The target is a DUF1499 domain-containing protein from Actinomycetes: MARSFEQQLTIPLPPEQVSAQVQRVLMALPKAGNVFVNPPRITADLSMGAFSWGEKLLVHLTQVPGGTQAVVRSECSFPLQLVDYGKNRKNVEKIVAGLQLPPGPAGPPVG

The starting design is an 82-residue minibinder: GLEDLANEFVSIVENGKFSESSQYRIKKKLKRLVIEQGPSKDAVLNFFKKALSVLEKKGDDGPDYQAAKDFLKINIADLESQ

Structure prediction before any mutation:
Amino acid sequence: MARSFEQQLTIPLPPEQVSAQVQRVLMALPKAGNVFVNPPRITADLSMGAFSWGEKLLVHLTQVPGGTQAVVRSECSFPLQLVDYGKNRKNVEKIVAGLQLPPGPAGPPVG
Amino acid sequence: GLEDLANEFVSIVENGKFSESSQYRIKKKLKRLVIEQGPSKDAVLNFFKKALSVLEKKGDDGPDYQAAKDFLKINIADLESQ
């Protein structure tokens, strides 16, 4: 049980390209809004649902040898919520999957 | 504050105006109140318990009422486990 979840990954692309892909992935998420880029961070909000108070999404990018390290986090936006029933994990896994898609010219990433 | 919001919820239920949109509005106001005013855990717990009591007294078995009761029970259990 947790009110937040995060994963780290390294993407073999420069930070500007990773930032653009993060923005595309976040903008494609259902109920996502308020996508802001304030380097080294990209943030977004997920709105409330029937069984959810909503979440805040954050991606922190750091240039490293060989590419860009991304820390992807989702956290409950209702301060008194302790149990997220796996929602933060599902949010992060969806973003990470979008970041692991090939950046080739054949097609856009899907979220 | 919370007392006014609880009275608003009671009015919505008693006047037959309980709907997905009215629920969303109440949730949004509650979330804003908690963030901006920082009420105690017990005050928010009492709000949830009053809201559940009102829905249970209404006795409606419709899916919107059941979903609201379930969500309130989840939040009550979460707060009580803290």

The site is formed by two target loops, Met48 to Trp53 and Ser77 to Tyr85, which face binder helices 2, 3 and 4. All structures and outcomes here are computed, and no affinity has been measured. Each mutant is made from, and compared with, the best design so far, called the parent.

Binder Phe48, in helix 3, rests against target Trp53. What happens with Phe48→His?

Result: The calculation strongly disfavors the mutant and finds no reliable binding pose. The smaller, more polar histidine is probably a poor partner for tryptophan here.

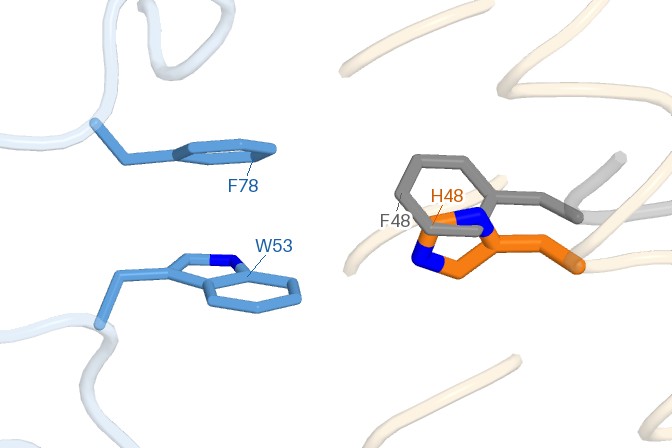
Phe48→His near target Trp53 and Phe78, with the old side chain gray, the new one orange and the target blue. In every panel, a dashed line is a polar contact in that particular model; the description keeps to bonds found in a majority of the models.

Binder Gln82, the terminal residue, hydrogen-bonds to the backbone of target Leu80 and touches Leu82. How does Gln82→Met fare?

Result: Predicted binding is much weaker, and the placement of the binder becomes uncertain. Methionine has a similar reach but lacks the amide, suggesting that the hydrogen bond matters.

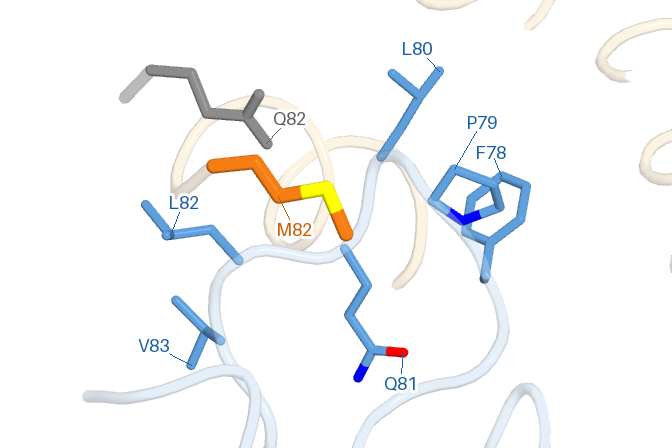
Gln82→Met laid onto the parent's pose, with target Phe78 through Val83.

Binder Lys31 touches target Trp53, Ser77 and Phe78, hydrogen-bonding to Ser77 and the Trp53 backbone. Binder Phe71 lies against target Phe51 and Trp53. What do Lys31→Arg and Phe71→Met do together?

Result: The pair is heavily disfavored, with no dependable model of the complex. A bulkier charged group or the lost aromatic ring could be responsible.

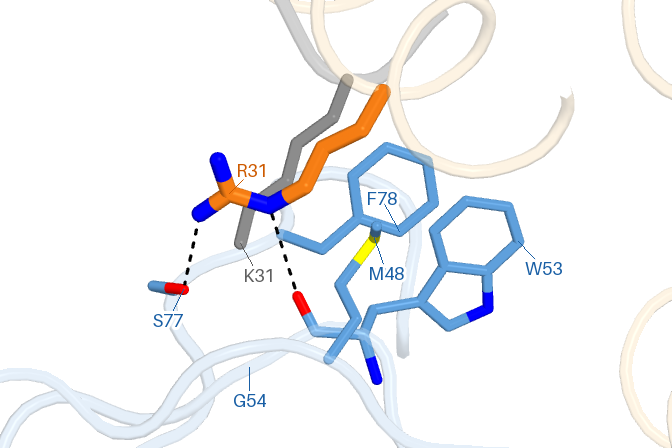
Lys31→Arg near target Met48, Trp53, Ser77 and Phe78.

Binder Asn75, in helix 4, touches target Trp53 and hydrogen-bonds to it. What follows from Asn75→Leu?

Result: Predicted binding is weaker. Leucine keeps the contact but cannot make the bond, which binder Asp78 takes over. Binder Phe48 and Phe71 both lose touch with Trp53, so the asparagine may help hold that ring in place.

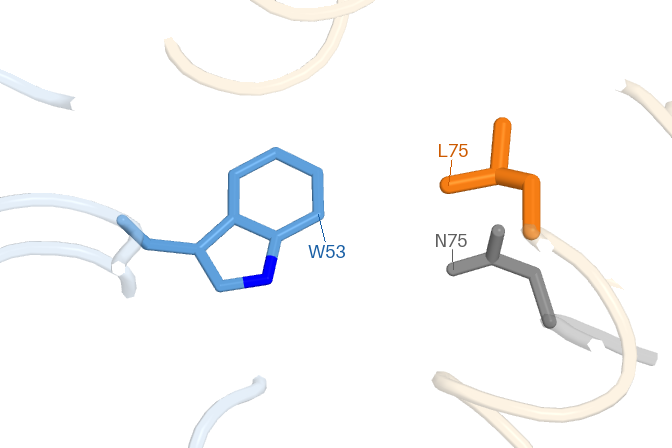
Asn75→Leu beside target Trp53, with the old binder laid onto the new pose.

Binder Gln82 still reaches target Leu80 and Leu82. How does Gln82→Ser compare?

Result: The calculation is firmly against it and cannot settle on a pose. Serine is polar, but probably too short to reach the Leu80 backbone.

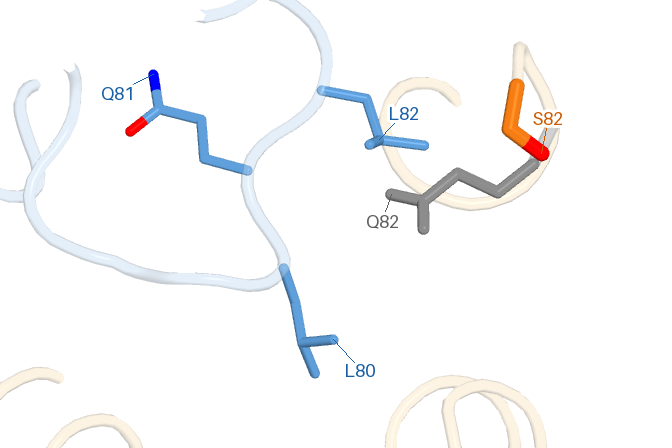
Gln82→Ser near target Leu80, Gln81 and Leu82.

Binder Lys31, in helix 2, makes two hydrogen bonds while lying among target Trp53, Ser77 and Phe78. What about Lys31→Phe?

Result: The mutant is favored by the calculation and becomes the parent. Phe31 gives up both bonds and meets target Met48, Ser77 and Phe78. These largely nonpolar surroundings likely suit a broad ring better than a charged amine.

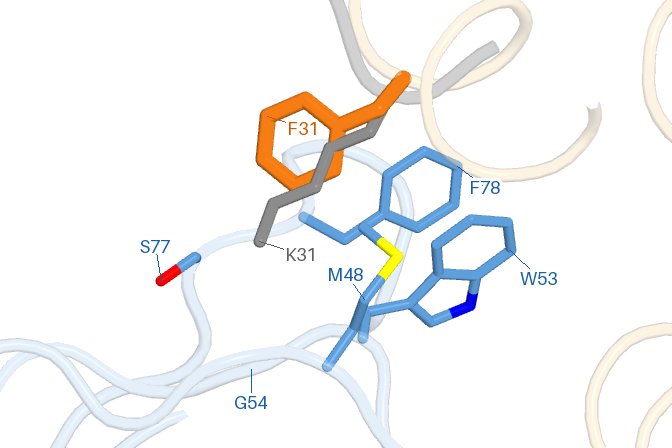
Lys31→Phe among target Met48, Trp53, Ser77 and Phe78.

Binder Leu30 borders target Trp53 in the starting design, and binder Gln82 bonds to the target's Leu80 backbone. What comes of Leu30→Val with Gln82→Leu?

Result: Predicted binding drops sharply, leaving no trustworthy pose. The mutations cannot be separated, though losing the glutamine amide fits the earlier results at position 82.

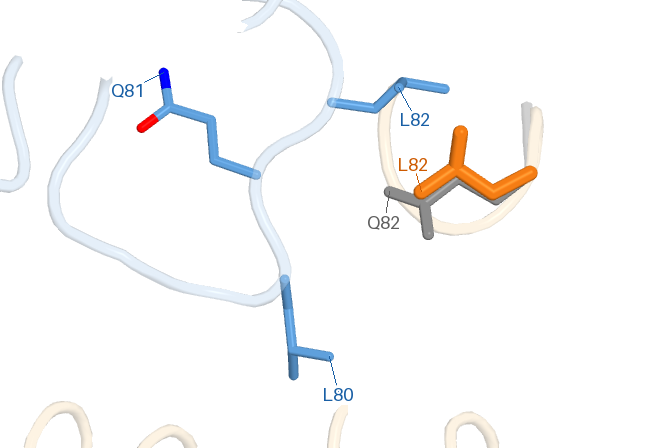
Gln82→Leu laid onto the parent's pose, near target Leu80, Gln81 and Leu82.

Binder Val34 sits against target Phe78, Pro79 and Leu80, while binder Lys41 only grazes Leu80. How do Val34→Pro and Lys41→Glu fare?

Result: This mutant is strongly disfavored, and its position on the target is unresolved. Proline may distort helix 2, but the charge reversal could also contribute.

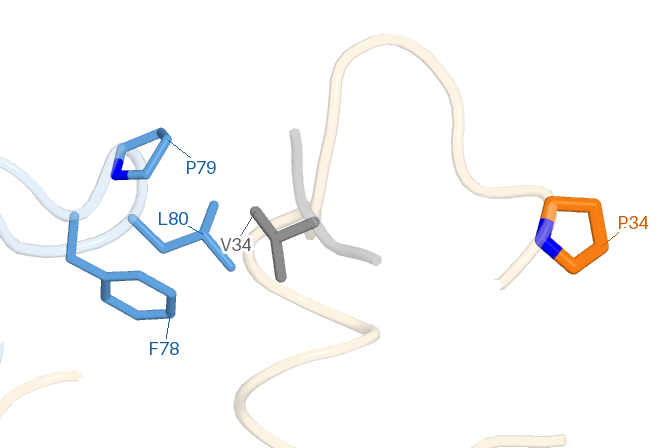
Val34→Pro laid onto the parent's pose, near target Phe78, Pro79 and Leu80.

Binder Lys27 touches target Met48 and Trp53 and hydrogen-bonds to the Gly49 backbone. What does Lys27→Met do?

Result: Predicted binding is stronger, and the mutation is carried forward. Met27 retains only the Trp53 contact, but binder Glu20 now meets target Ala50 and Phe51, and binder Gln23 bonds to the Ala50 backbone. An uncharged chain may suit the tryptophan and let helix 2 settle against this loop.

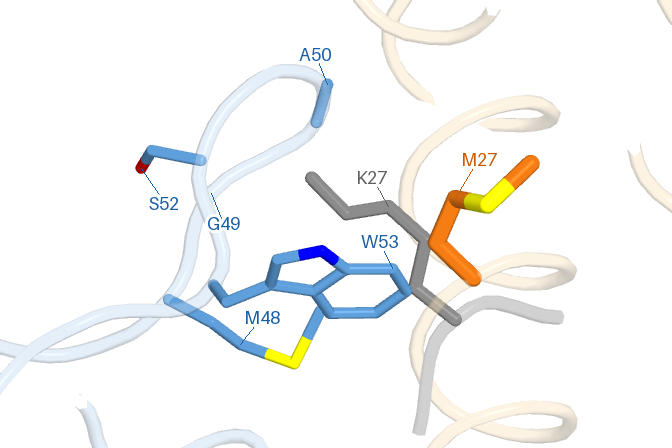
Lys27→Met near target Met48, Gly49, Ala50 and Trp53.

Binder Phe48 still adjoins target Trp53. What is the effect of Phe48→Tyr?

Result: The calculation disfavors it by a wide margin. Tyrosine still touches Trp53, so the contacts do not explain the loss. Taken with histidine, it suggests that this spot tolerates polar groups poorly.

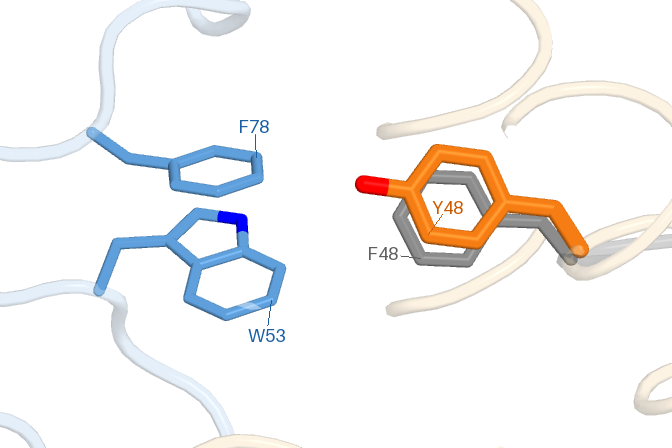
Phe48→Tyr near target Trp53 and Phe78.

Binder Gln23 touches target Ala50 and Phe51 and bonds to the Ala50 backbone. Binder Tyr24 covers target Met48, Gly49 and Ala50. What happens with Gln23→Phe and Tyr24→Glu?

Result: The calculation favors the pair, and both mutations join the parent. Phe23 keeps both contacts without the hydrogen bond, while Glu24 touches only Gly49 and Ala50. A ring beside target Phe51 is a plausible gain, but neither mutation is tested alone.

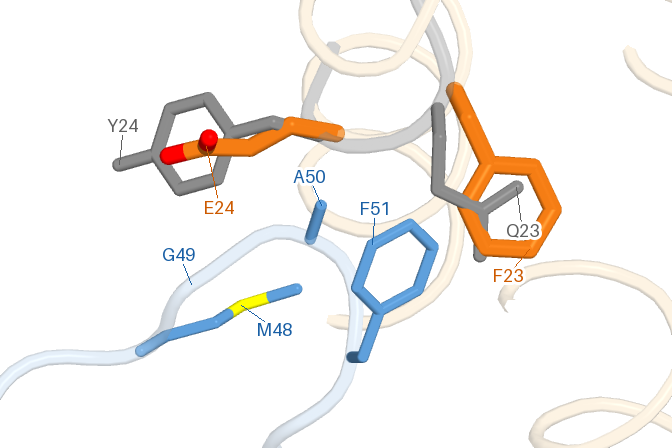
Gln23→Phe and Tyr24→Glu beside target Met48, Gly49, Ala50 and Phe51.

Binder Asp78 touches target Gln81, Leu82 and Val83, hydrogen-bonding to the backbones of the last two. How does Asp78→Leu fare?

Result: Predicted binding is far weaker. Leucine contacts target Val83 and Tyr85, but both bonds vanish, as does the one from binder Gln82 to target Leu80. Although the target's side chains here are mostly greasy, its backbone seems to need a polar partner.

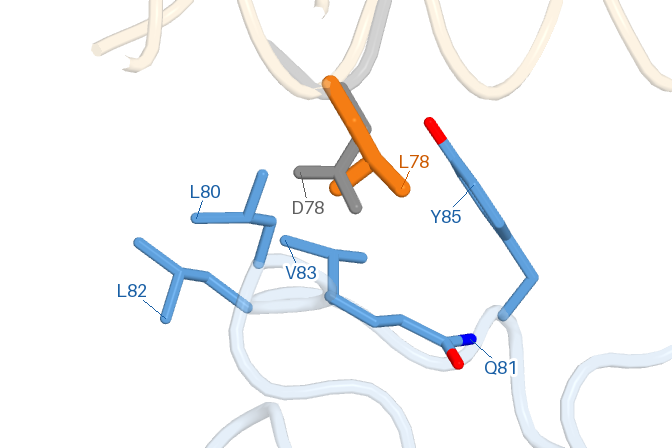
Asp78→Leu near target Leu80 through Val83 and Tyr85.

With binder Asp78 still bonded to the backbone of target Leu82 and Val83, what about Asp78→Thr?

Result: The mutant is disfavored, though less severely than with leucine. Threonine touches only Leu82 and makes neither bond. Its single hydroxyl apparently cannot replace a carboxylate, whose two oxygens can accept bonds from neighboring backbone amides.

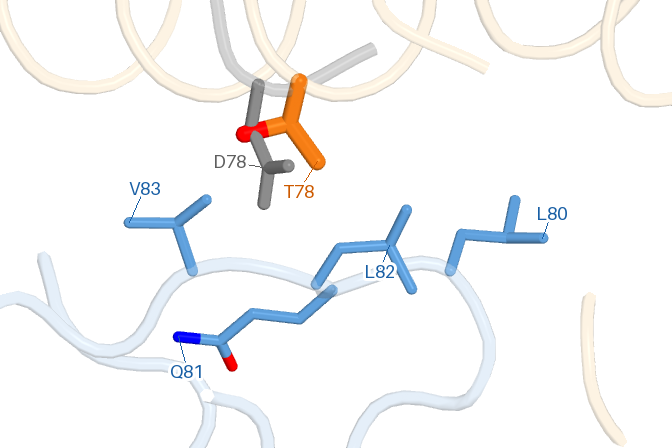
Asp78→Thr near target Leu80 through Val83.

In the current parent, binder Phe31 contacts target Met48, Trp53, Ser77 and Phe78. What does Phe31→Ile do?

Result: A large loss in binding is predicted. Isoleucine keeps the other contacts but no longer reaches Met48. Being hydrophobic is seemingly not enough, and the ring's size and flatness probably help it span both loops.

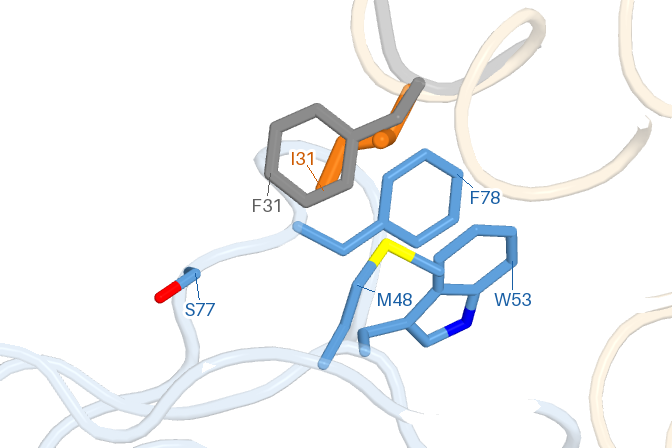
Phe31→Ile among target Met48, Trp53, Ser77 and Phe78.

Binder Val34 meets target Phe78, Pro79 and Leu80, and binder Asn75 bonds to target Trp53. What follows from Val34→Ile with Asn75→Tyr?

Result: The pair is sharply disfavored, and no convincing complex emerges. Either larger side chain might crowd the interface, and removing the asparagine has already proved costly on its own.

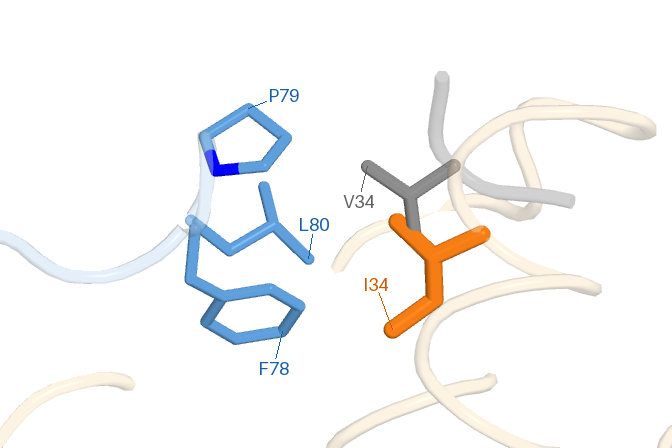
Val34→Ile near target Phe78, Pro79 and Leu80.

Binder Leu30 now only brushes target Trp53, while binder Asp78 holds the backbone of target Leu82 and Val83. How do Leu30→Ile and Asp78→Trp fare?

Result: Predicted binding is much weaker. Ile30 skims target Trp53 and Phe78, and Trp78 touches target Leu80, Gln81 and Val83 without the backbone bonds. Their loss is the likely cause, given the other mutants at position 78, though Ile30 may share the blame.

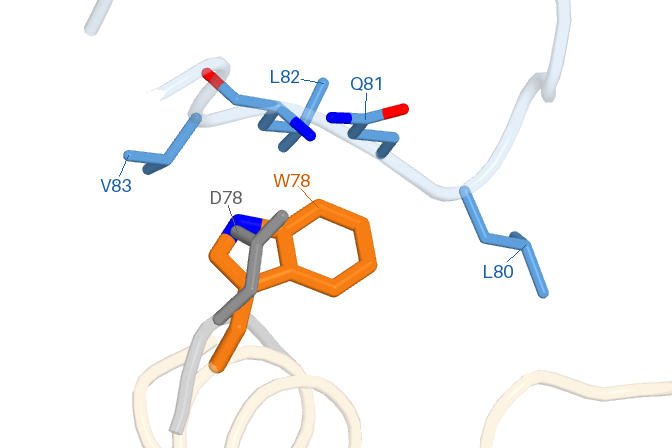
Asp78→Trp near target Leu80 through Val83.

The best design carries Gln23→Phe, Tyr24→Glu, Lys27→Met and Lys31→Phe. The calculation favors it greatly over the start and models its interface with confidence.

Its sequence is: GLEDLANEFVSIVENGKFSESSFERIMKKLFRLVIEQGPSKDAVLNFFKKALSVLEKKGDDGPDYQAAKDFLKINIADLESQ

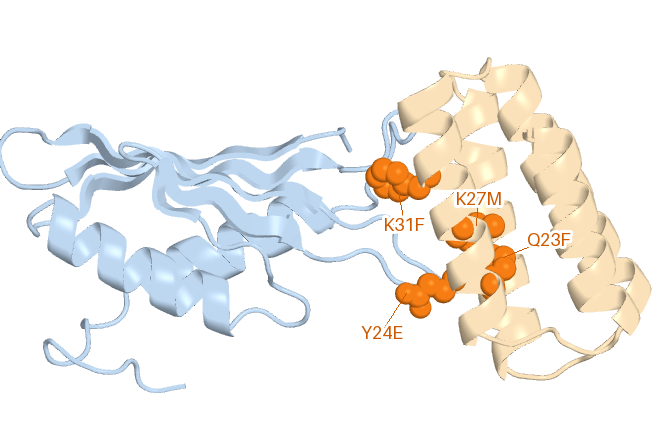
The final complex, with the target pale blue, the binder pale orange and the side chains that differ from the start as orange spheres.

The predictions favor a largely nonpolar surround for target Trp53: methionine at binder position 27, phenylalanine at 31 and phenylalanine at 48. Binder Phe23 and Glu24 are favored as a pair along the target's Gly49 to Phe51 stretch. Binder Phe71 and Val34 also make nonpolar contacts with the loops, though neither is changed in isolation.

The predictions also favor keeping three polar binder residues: Asn75 for target Trp53, Asp78 for the backbone of target Leu82 and Val83, and Gln82 for the backbone of target Leu80. They argue against making these greasy or swapping in a small hydroxyl side chain at 78 or 82, against a polar ring at 48, and against trading the ring at 31 for isoleucine.